Student: The target is a histidine kinase from Gammaproteobacteria, possibly just one domain of it, and the site is a mostly helical patch on its surface.

The target sequence is: MTNENPIPQLYSELEVCAHDLSTLAARCNLLTEILVDCDSLPQTQPVCRCLAAYLNAFSAELAKSMTDFRVLDENEIPPSHKQEWLLDSTEAQCNYCRALNHVLLVSHFDREMLPHLTGLLHDIAHTMLADMTVVRIH

The starting design, a 71-residue minibinder, is: MSERRREEFEELAERVYRYAKENGMPDIKRLIKRFLDEFMEEGIFDDLSDDEAIELLNFLIDYFERKMEEQ

In silico complex, binder last:
């Protein structure tokens, strides 16, 4: 763990928007909600570019949580197995979203497939958000 | 992101919000999509880095959420 002295003005803007896992998941979900309303692949491109950046931020924050989870002292009580399973599942969901988003950014496909790709991406992002909301209680 | 570019984003976001308000009740998803559609048509968005895209989208979400809460 490192203590950093962030760049004030940029850090404060990023702090508002990249603050924790549940906030990042909510932003990912919001972007996928916008994606499902896109009628063409070009319309998705700026949204997908922003989503990729948010998925990277979510992945990095998730990795920090999982690293802290795995670097417990022998005398510490480990987190519940439920929390461990949820974090592992969420990591996979994030990587699935990153893969689908990458397909949207770099691939050619029939226009008829677009709503299926964006719909699946949205369904996974929504699950990620729901899972992040559950973690704080149960 | 430069102060000049931030001012340009604020001006566009204000126009998008004003248009949406005049033509019906604004919805944050439609506001963001409308901004991005206009921004893409102007070609400016194609050159943004990932960090700039994050900063822009974070700005838009905060801007439109704040505007909608003021109503």
């Amino acid at each position: 763990m490192t203590n950093e002295n962030p760049i004030p003005q940029l850090y404060s803007e990023l702090e508002v928007c990249a603050h924790d896992l549940s906030t990042l998941a909510a932003r990912c979900n919001l972007l996928t909600e916008i994606l499902v309303d896109c009628d063409s692949l070009p319309q998705t491109q700026p949204v997908c570019r922003c989503l990729a950046a948010y998925l990277n931020a979510f992945s990095a924050e998730l990795a920090k949580s999982m690293t802290d989870f795995r670097v417990l002292d022998e005398n510490e009580i480990p987190p519940s197995h439920k929390q461990e399973w949820l974090l592992d599942s969420t990591e996979a969901q994030c990587n699935y979203c990153r893969a689908l988003n990458h397909v949207l950014l770099v691939s050619h496909f029939d226009r008829e497939m677009l709503p299926h790709l964006t719909g699946l991406l949205h369904d996974i992002a929504h699950t990620m958000l729901a899972d992040m909301t559950v973690v704080r209680i149960h | 992101m430069s102060e000049r570019r931030r001012e340009e984003f604020e001006e566009l976001a204000e126009r998008v919000y004003r248009y949406a308000k005049e033509n019906g009740m604004p919805d944050i998803k439609r506001l963001i999509k409308r901004f991005l559609d206009e921004f893409m048509e102007e070609g400016i968005f194609d050159d943004l880095s990932d960090d700039e895209a994050i900063e822009l989208l974070n700005f838009l979400i905060d801007y439109f959420e704040r505007k909608m809460e003021e109503q």

How do they meet?

Tutor: The binder's second and third helices, and the loop between them, lie against target residues including Leu30, Ile34, Pro46, Arg49 and Tyr54. All structures and binding effects here are computed rather than measured, so they may be mistaken.

Student: Each round mutates the best design so far, the parent sequence. What does I54E do, in the third helix?

Tutor: Predicted binding is greatly reduced. Binder Ile54 rests against target Ala53, and with glutamate there is no reliable placement of the binder. Putting a charge into a nonpolar contact is probably costly.

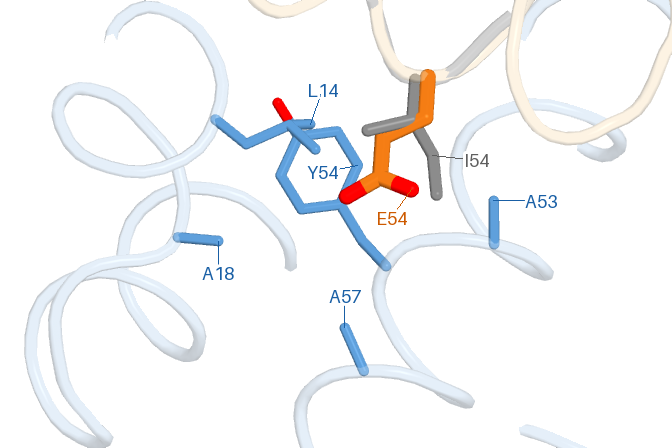
The I54E mutation is overlaid on the parent's pose, with the old side chain gray, the new one orange, and target residues including Ala53 and Tyr54 blue. Dashes in these pictures mark polar contacts in a single prediction; only those that persist from model to model count as bonds in the text.

Student: What about M40I in the second helix with L57K in the third?

Tutor: The pair underperforms badly in silico. In the parent, binder Met40 touches target Pro42 and Pro46, and binder Leu57 meets target Leu31 and Cys50. The variant has no dependable pose. Burying lysine is a plausible cause, though neither mutation is tested alone.

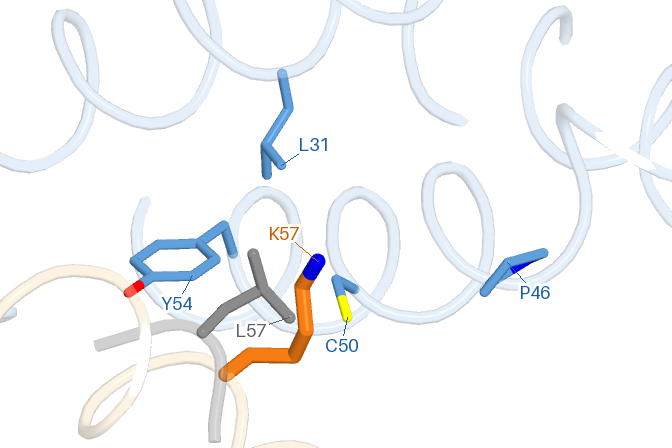
L57K is overlaid on the parent's pose beside target Leu31, Pro46, Cys50 and Tyr54.

Student: And I32V, A53V, D62Q and E65K together?

Tutor: Predicted binding is reduced. Binder Val32 keeps the contact with target Ile34, while Val53 trades a faint touch on target Cys50 for Pro46 and Arg49. Binder positions 62 and 65 stop grazing target Arg27, and Gln62 reaches target Leu10. The binder shifts and gains other contacts too, so the contacts leave the decline unexplained.

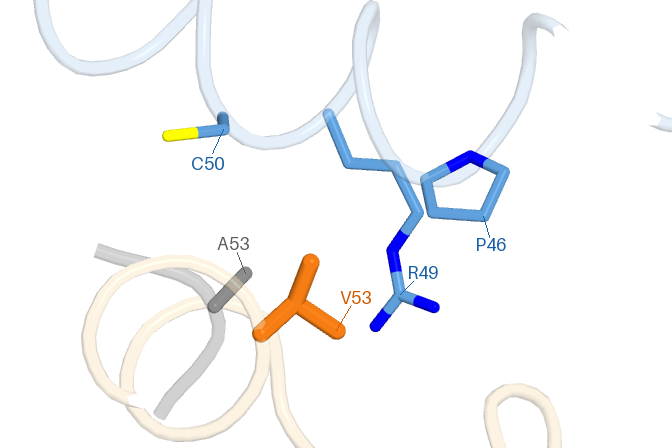
A53V is shown with target Pro46, Arg49 and Cys50.

Student: How does N58D fare, in the third helix?

Tutor: It outperforms the starting design in silico and becomes the parent sequence. Binder Asn58 hydrogen-bonds to target Tyr54. Aspartate keeps that bond, adds one to target His19 and forms a salt bridge with target Arg27. The gain likely comes from offering arginine a negative charge with almost no change in shape.

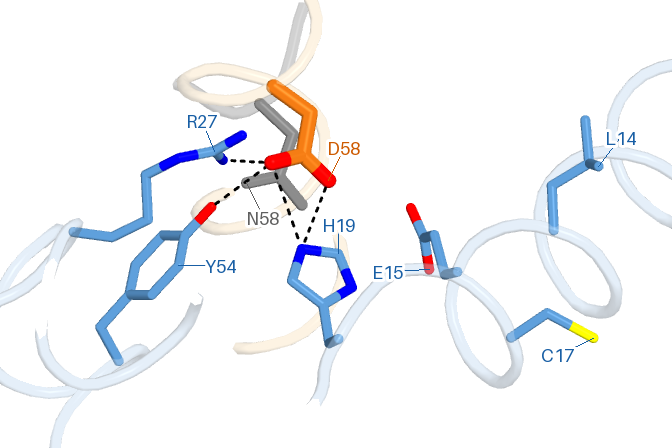
N58D appears among target residues including His19, Arg27 and Tyr54.

Student: What happens with D50S, near the start of that helix?

Tutor: Predicted binding is sharply reduced. Binder Asp50 makes a salt bridge with target Arg49, hydrogen-bonds to target Asn56 and touches target Ala53. Serine keeps only the Ala53 contact. The binder shifts, and its Leu48 loses a backbone hydrogen bond to Arg49, which suggests that the aspartate anchors this end of the interface.

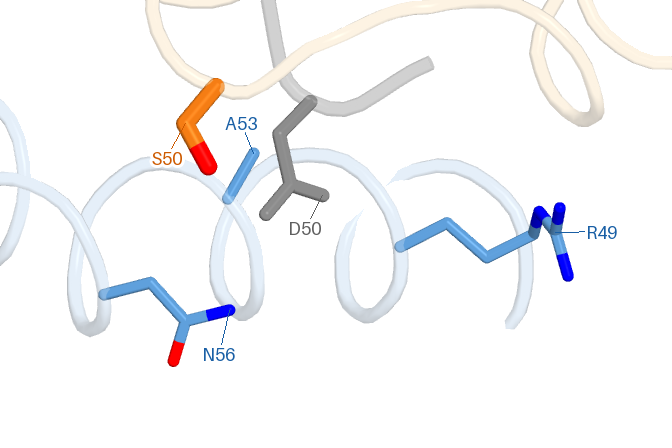
D50S is shown with target Arg49, Ala53 and Asn56.

Student: The next round combines M1Y, R30K, K33F and L36H. What is the result?

Tutor: It underperforms by a wide margin in silico, with no trustworthy pose. Binder Met1 and Arg30 have no steady target contacts in the parent, but Lys33 lies against target Ile34, Asp37 and Cys38, and binder Leu36 against target Pro46 and Val47. Polar histidine may suit that last patch poorly, but its effect cannot be separated from the others.

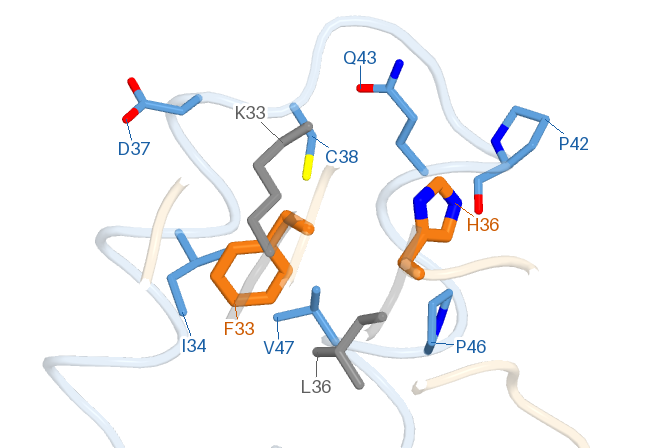
K33F and L36H are overlaid on the parent's pose near target Ile34, Cys38, Pro46 and Val47.

Student: What about I32K, L48I, D50E and E55D?

Tutor: Predicted binding is greatly reduced, and no placement is convincing. In the parent, binder Ile32 touches target Ile34, binder Leu48 and Asp50 engage target Arg49, and binder Glu55 sits near the like charge of target Glu15. Lysine may spoil the nonpolar contact, or the longer glutamate at position 50 may misplace its charge.

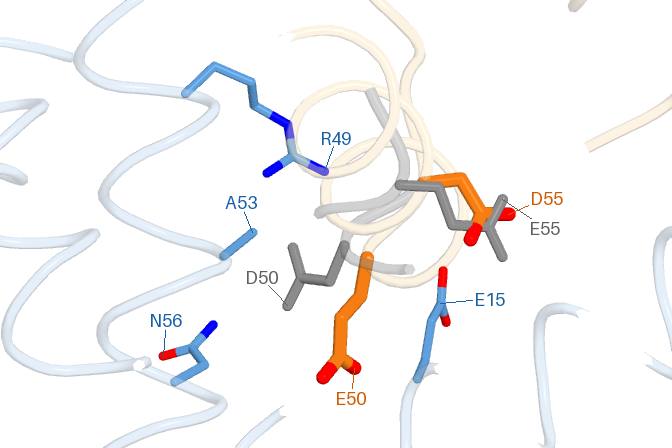
D50E and E55D are overlaid on the parent's pose with target Glu15, Arg49, Ala53 and Asn56.

Student: And D50R with I61Y?

Tutor: This variant heavily underperforms in silico and finds no reliable pose. Arginine replaces the binder's acidic partner for target Arg49, probably turning attraction into repulsion. Tyrosine could also crowd target Arg27 and Leu30, where binder Ile61 sits.

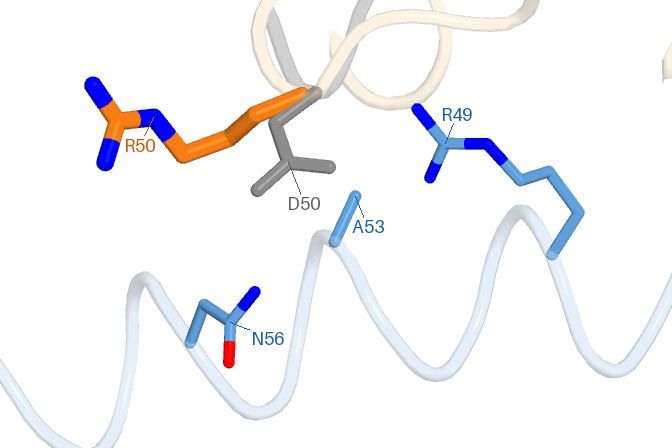
D50R is overlaid on the parent's pose beside target Arg49, Ala53 and Asn56.

Student: What does L57Y do alone?

Tutor: Predicted binding is reduced. Binder Leu57 contacts target Leu31 and Tyr54 in this parent. Tyrosine keeps both, leans on target Arg27 and hydrogen-bonds to the target backbone at Arg27 and Leu31. However, binder Ile61 loses target Leu30. The larger ring may disturb neighboring packing by more than its new bonds repay.

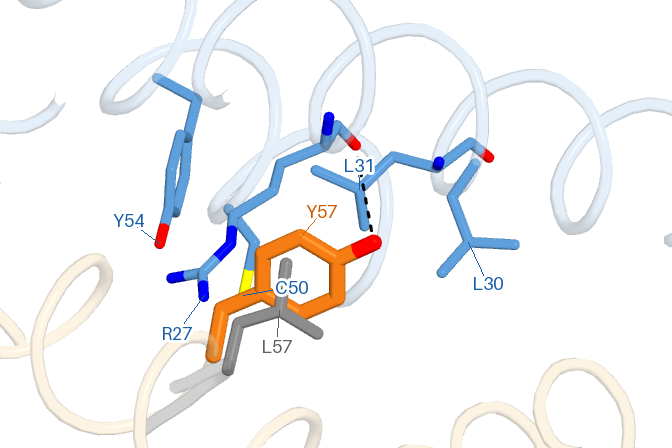
L57Y appears with target Arg27, Leu30, Leu31, Cys50 and Tyr54.

Student: How about K29I and D37R, both in the second helix?

Tutor: They bring a large reduction in predicted binding. Like the lysine, binder Ile29 lies against target Leu30, Glu33 and Ile34, but it cannot form the salt bridge to Glu33. Binder position 37 gives up only a faint contact with target Gln43. The lost bridge is a likely contributor, although the new arginine could matter too.

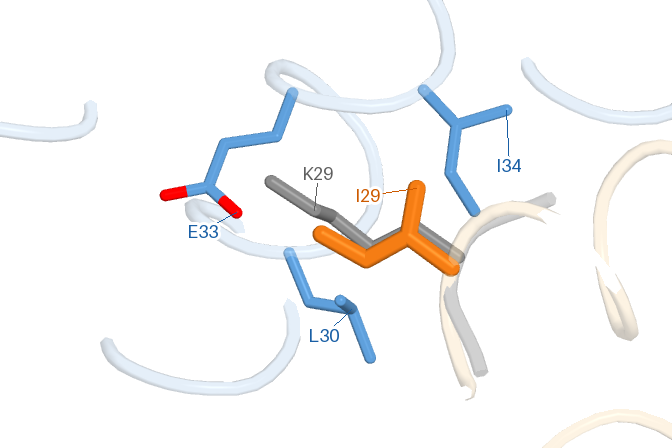
K29I is shown with target Leu30, Glu33 and Ile34.

Student: What comes of K29Q, F45W, L48N and L57K?

Tutor: The set falls far below the parent in silico, without a dependable pose. It removes the charge facing target Glu33 and again puts lysine by target Leu31. It also alters the binder's loop, where Phe45 touches target Pro46 and Leu48 has a backbone hydrogen bond to target Arg49. Any of these could contribute.

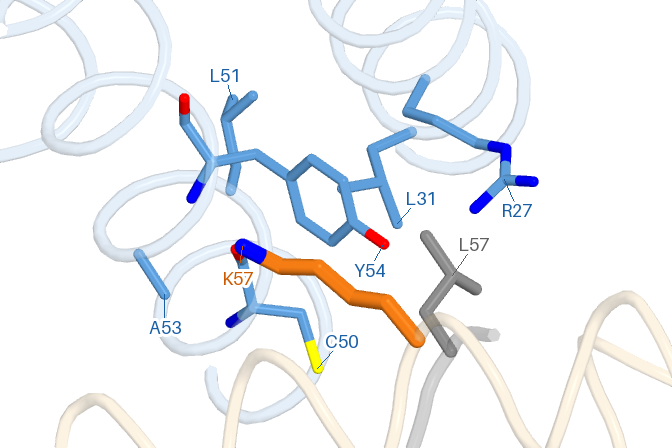
L57K is overlaid on the parent's pose among target residues including Leu31, Cys50 and Tyr54.

Student: And D37I with I61V?

Tutor: Predicted binding is improved, and both mutations join N58D in the parent sequence. Binder Ile37 settles against target Gln43, which the aspartate only brushes. The smaller binder Val61 keeps target Arg27 but lets go of Leu30. Elsewhere, binder Arg30 and Lys33 gain salt bridges to the target's Asp37, while binder Met40 loses target Pro42. The second helix may sit better, but neither mutation can take the credit alone.

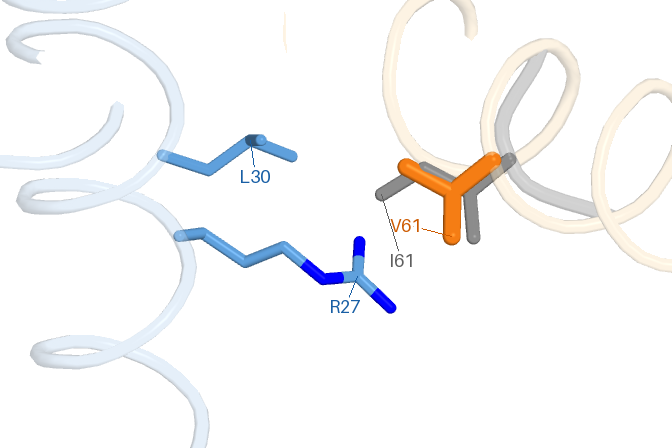
I61V is shown with target Arg27 and Leu30.

Student: What about K29Q, L36G, I37L and A53I?

Tutor: Predicted binding is severely reduced, and the binder's position becomes uncertain. Glycine removes the side chain that covers target Pro46, Val47 and Cys50, and it tends to weaken helices. Glutamine again forfeits the salt bridge to target Glu33. The other two mutations reshape residues touching target Gln43 and Cys50, so the cause may be shared.

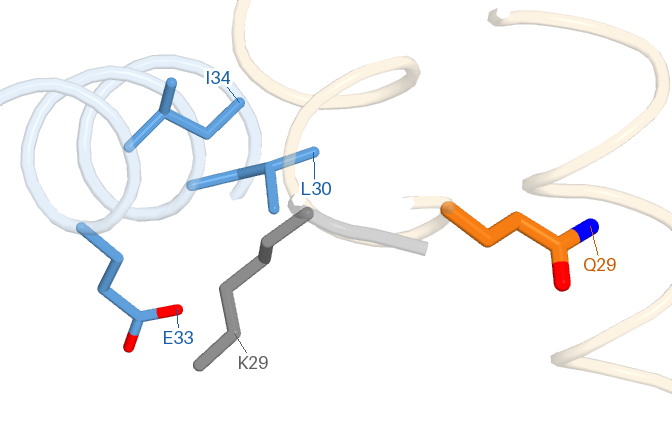
K29Q is overlaid on the parent's pose beside target Leu30, Glu33 and Ile34.

Student: How do K33W, L36W, M40W and I54L fare?

Tutor: They strongly underperform in silico. Binder Trp36 adds target Leu31 to its contacts, Trp40 lies on target Pro42, Gln43 and Pro46, and binder Leu54 keeps isoleucine's partners. But binder Trp33 loses lysine's salt bridge and hydrogen bond to target Asp37. Binder Lys29, Phe45 and Asp50 also lose target Ile34, Arg49 and Asn56, respectively. The added bulk may pry the surfaces apart.

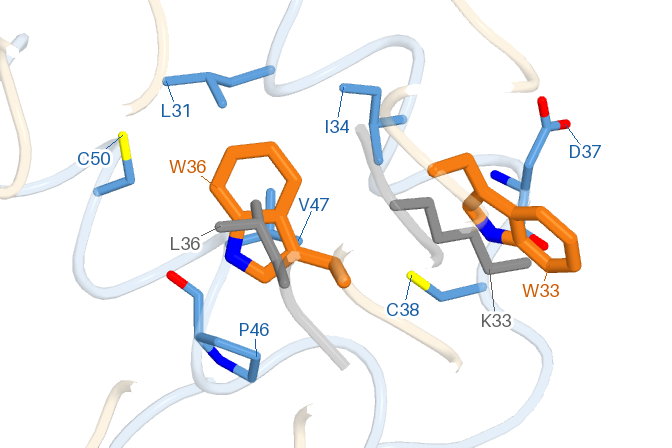
L36W and K33W appear among target residues including Leu31, Ile34, Asp37 and Pro46.

Student: What happens with F9I, M40D, I44G and L56M?

Tutor: This combination outperforms the parent in silico, so all four are carried forward. Binder Asp40 keeps methionine's contact with target Pro46 but drops Gln45, and binder Met56 newly grazes target Cys50. Binder positions 9 and 44 have no steady target contact before or after. The pose shifts, perhaps helped by glycine in the loop, but the contacts do not explain the gain.

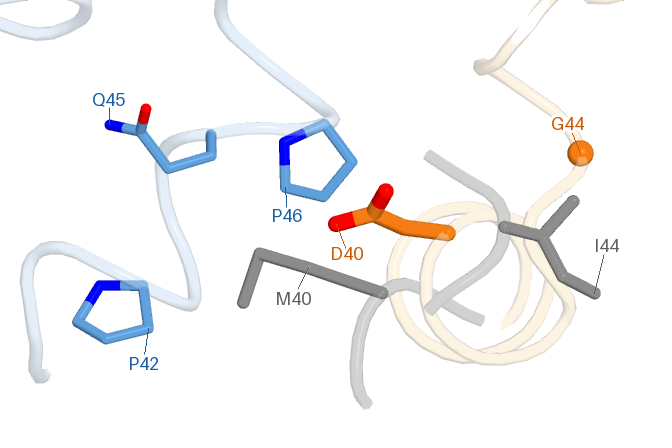
M40D and I44G are shown with target Pro42, Gln45 and Pro46.

Student: And K29R, I54L, E55D and D62A?

Tutor: Predicted binding is essentially unchanged, so the parent stays. Binder Arg29 loses target Leu30 but preserves the bridge to Glu33, and binder Leu54 still meets target Ala53 and Tyr54. Binder Ala62 gains target Leu14, while Asp55 approaches the like charge of target Glu15. The mutations may each be tolerated, or their effects may cancel.

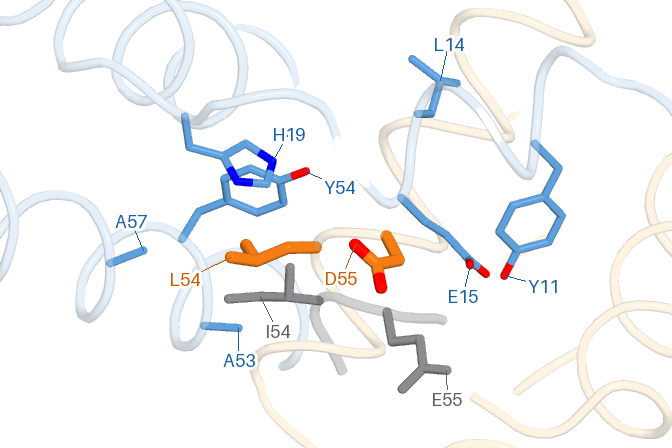
I54L and E55D appear among target residues including Glu15, His19, Ala53 and Tyr54.

Student: What about R30E with E65M?

Tutor: The variant roughly matches the parent in silico and is not carried forward. Binder Glu30 loses arginine's salt bridge to target Asp37, and binder Lys33 loses its bridge too. Position 65 of the binder has no steady target contact either way. Those bridges therefore seem to contribute little.

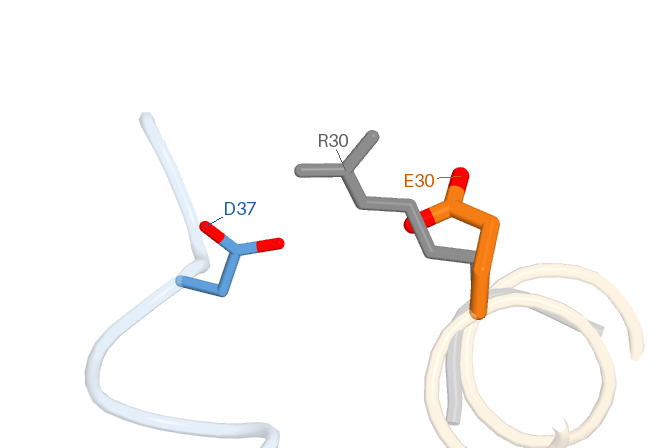
R30E is shown with target Asp37.

Student: Which design is best overall?

Tutor: The one carrying F9I, D37I, M40D, I44G, L56M, N58D and I61V. Its predicted binding is greatly improved over the start, and its interface is modelled with confidence.

Its sequence is: MSERRREEIEELAERVYRYAKENGMPDIKRLIKRFLIEFDEEGGFDDLSDDEAIEMLDFLVDYFERKMEEQ

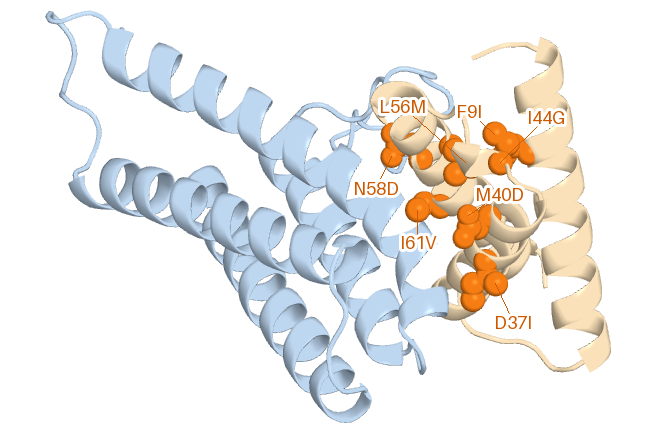
The final complex shows the target in pale blue and the binder in pale orange, with side chains that differ from the start as orange spheres.

Student: So what does this target want from a binder?

Tutor: The predictions favor a nonpolar center, with binder Ile32 on target Ile34, binder Leu36 and Phe45 around target Pro46 and Cys50, binder Ile54 on target Ala53, and binder Leu57 on target Leu31 and Tyr54.

Around it, they favor aspartate at binder position 58, facing target Arg27 and Tyr54, and at binder position 50, near target Arg49 and Asn56. Single mutations support both. Lysine or arginine at binder position 29, facing target Glu33, also looks favored, though that evidence comes from combined mutations. Salt bridges to target Asp37 appear dispensable.

The predictions argue against glutamate at binder position 54, serine at 50 and tyrosine at 57. With less certainty about the individual causes, they also disfavor lysine at 32 or 57, histidine or glycine at 36, and loading the second helix with tryptophans.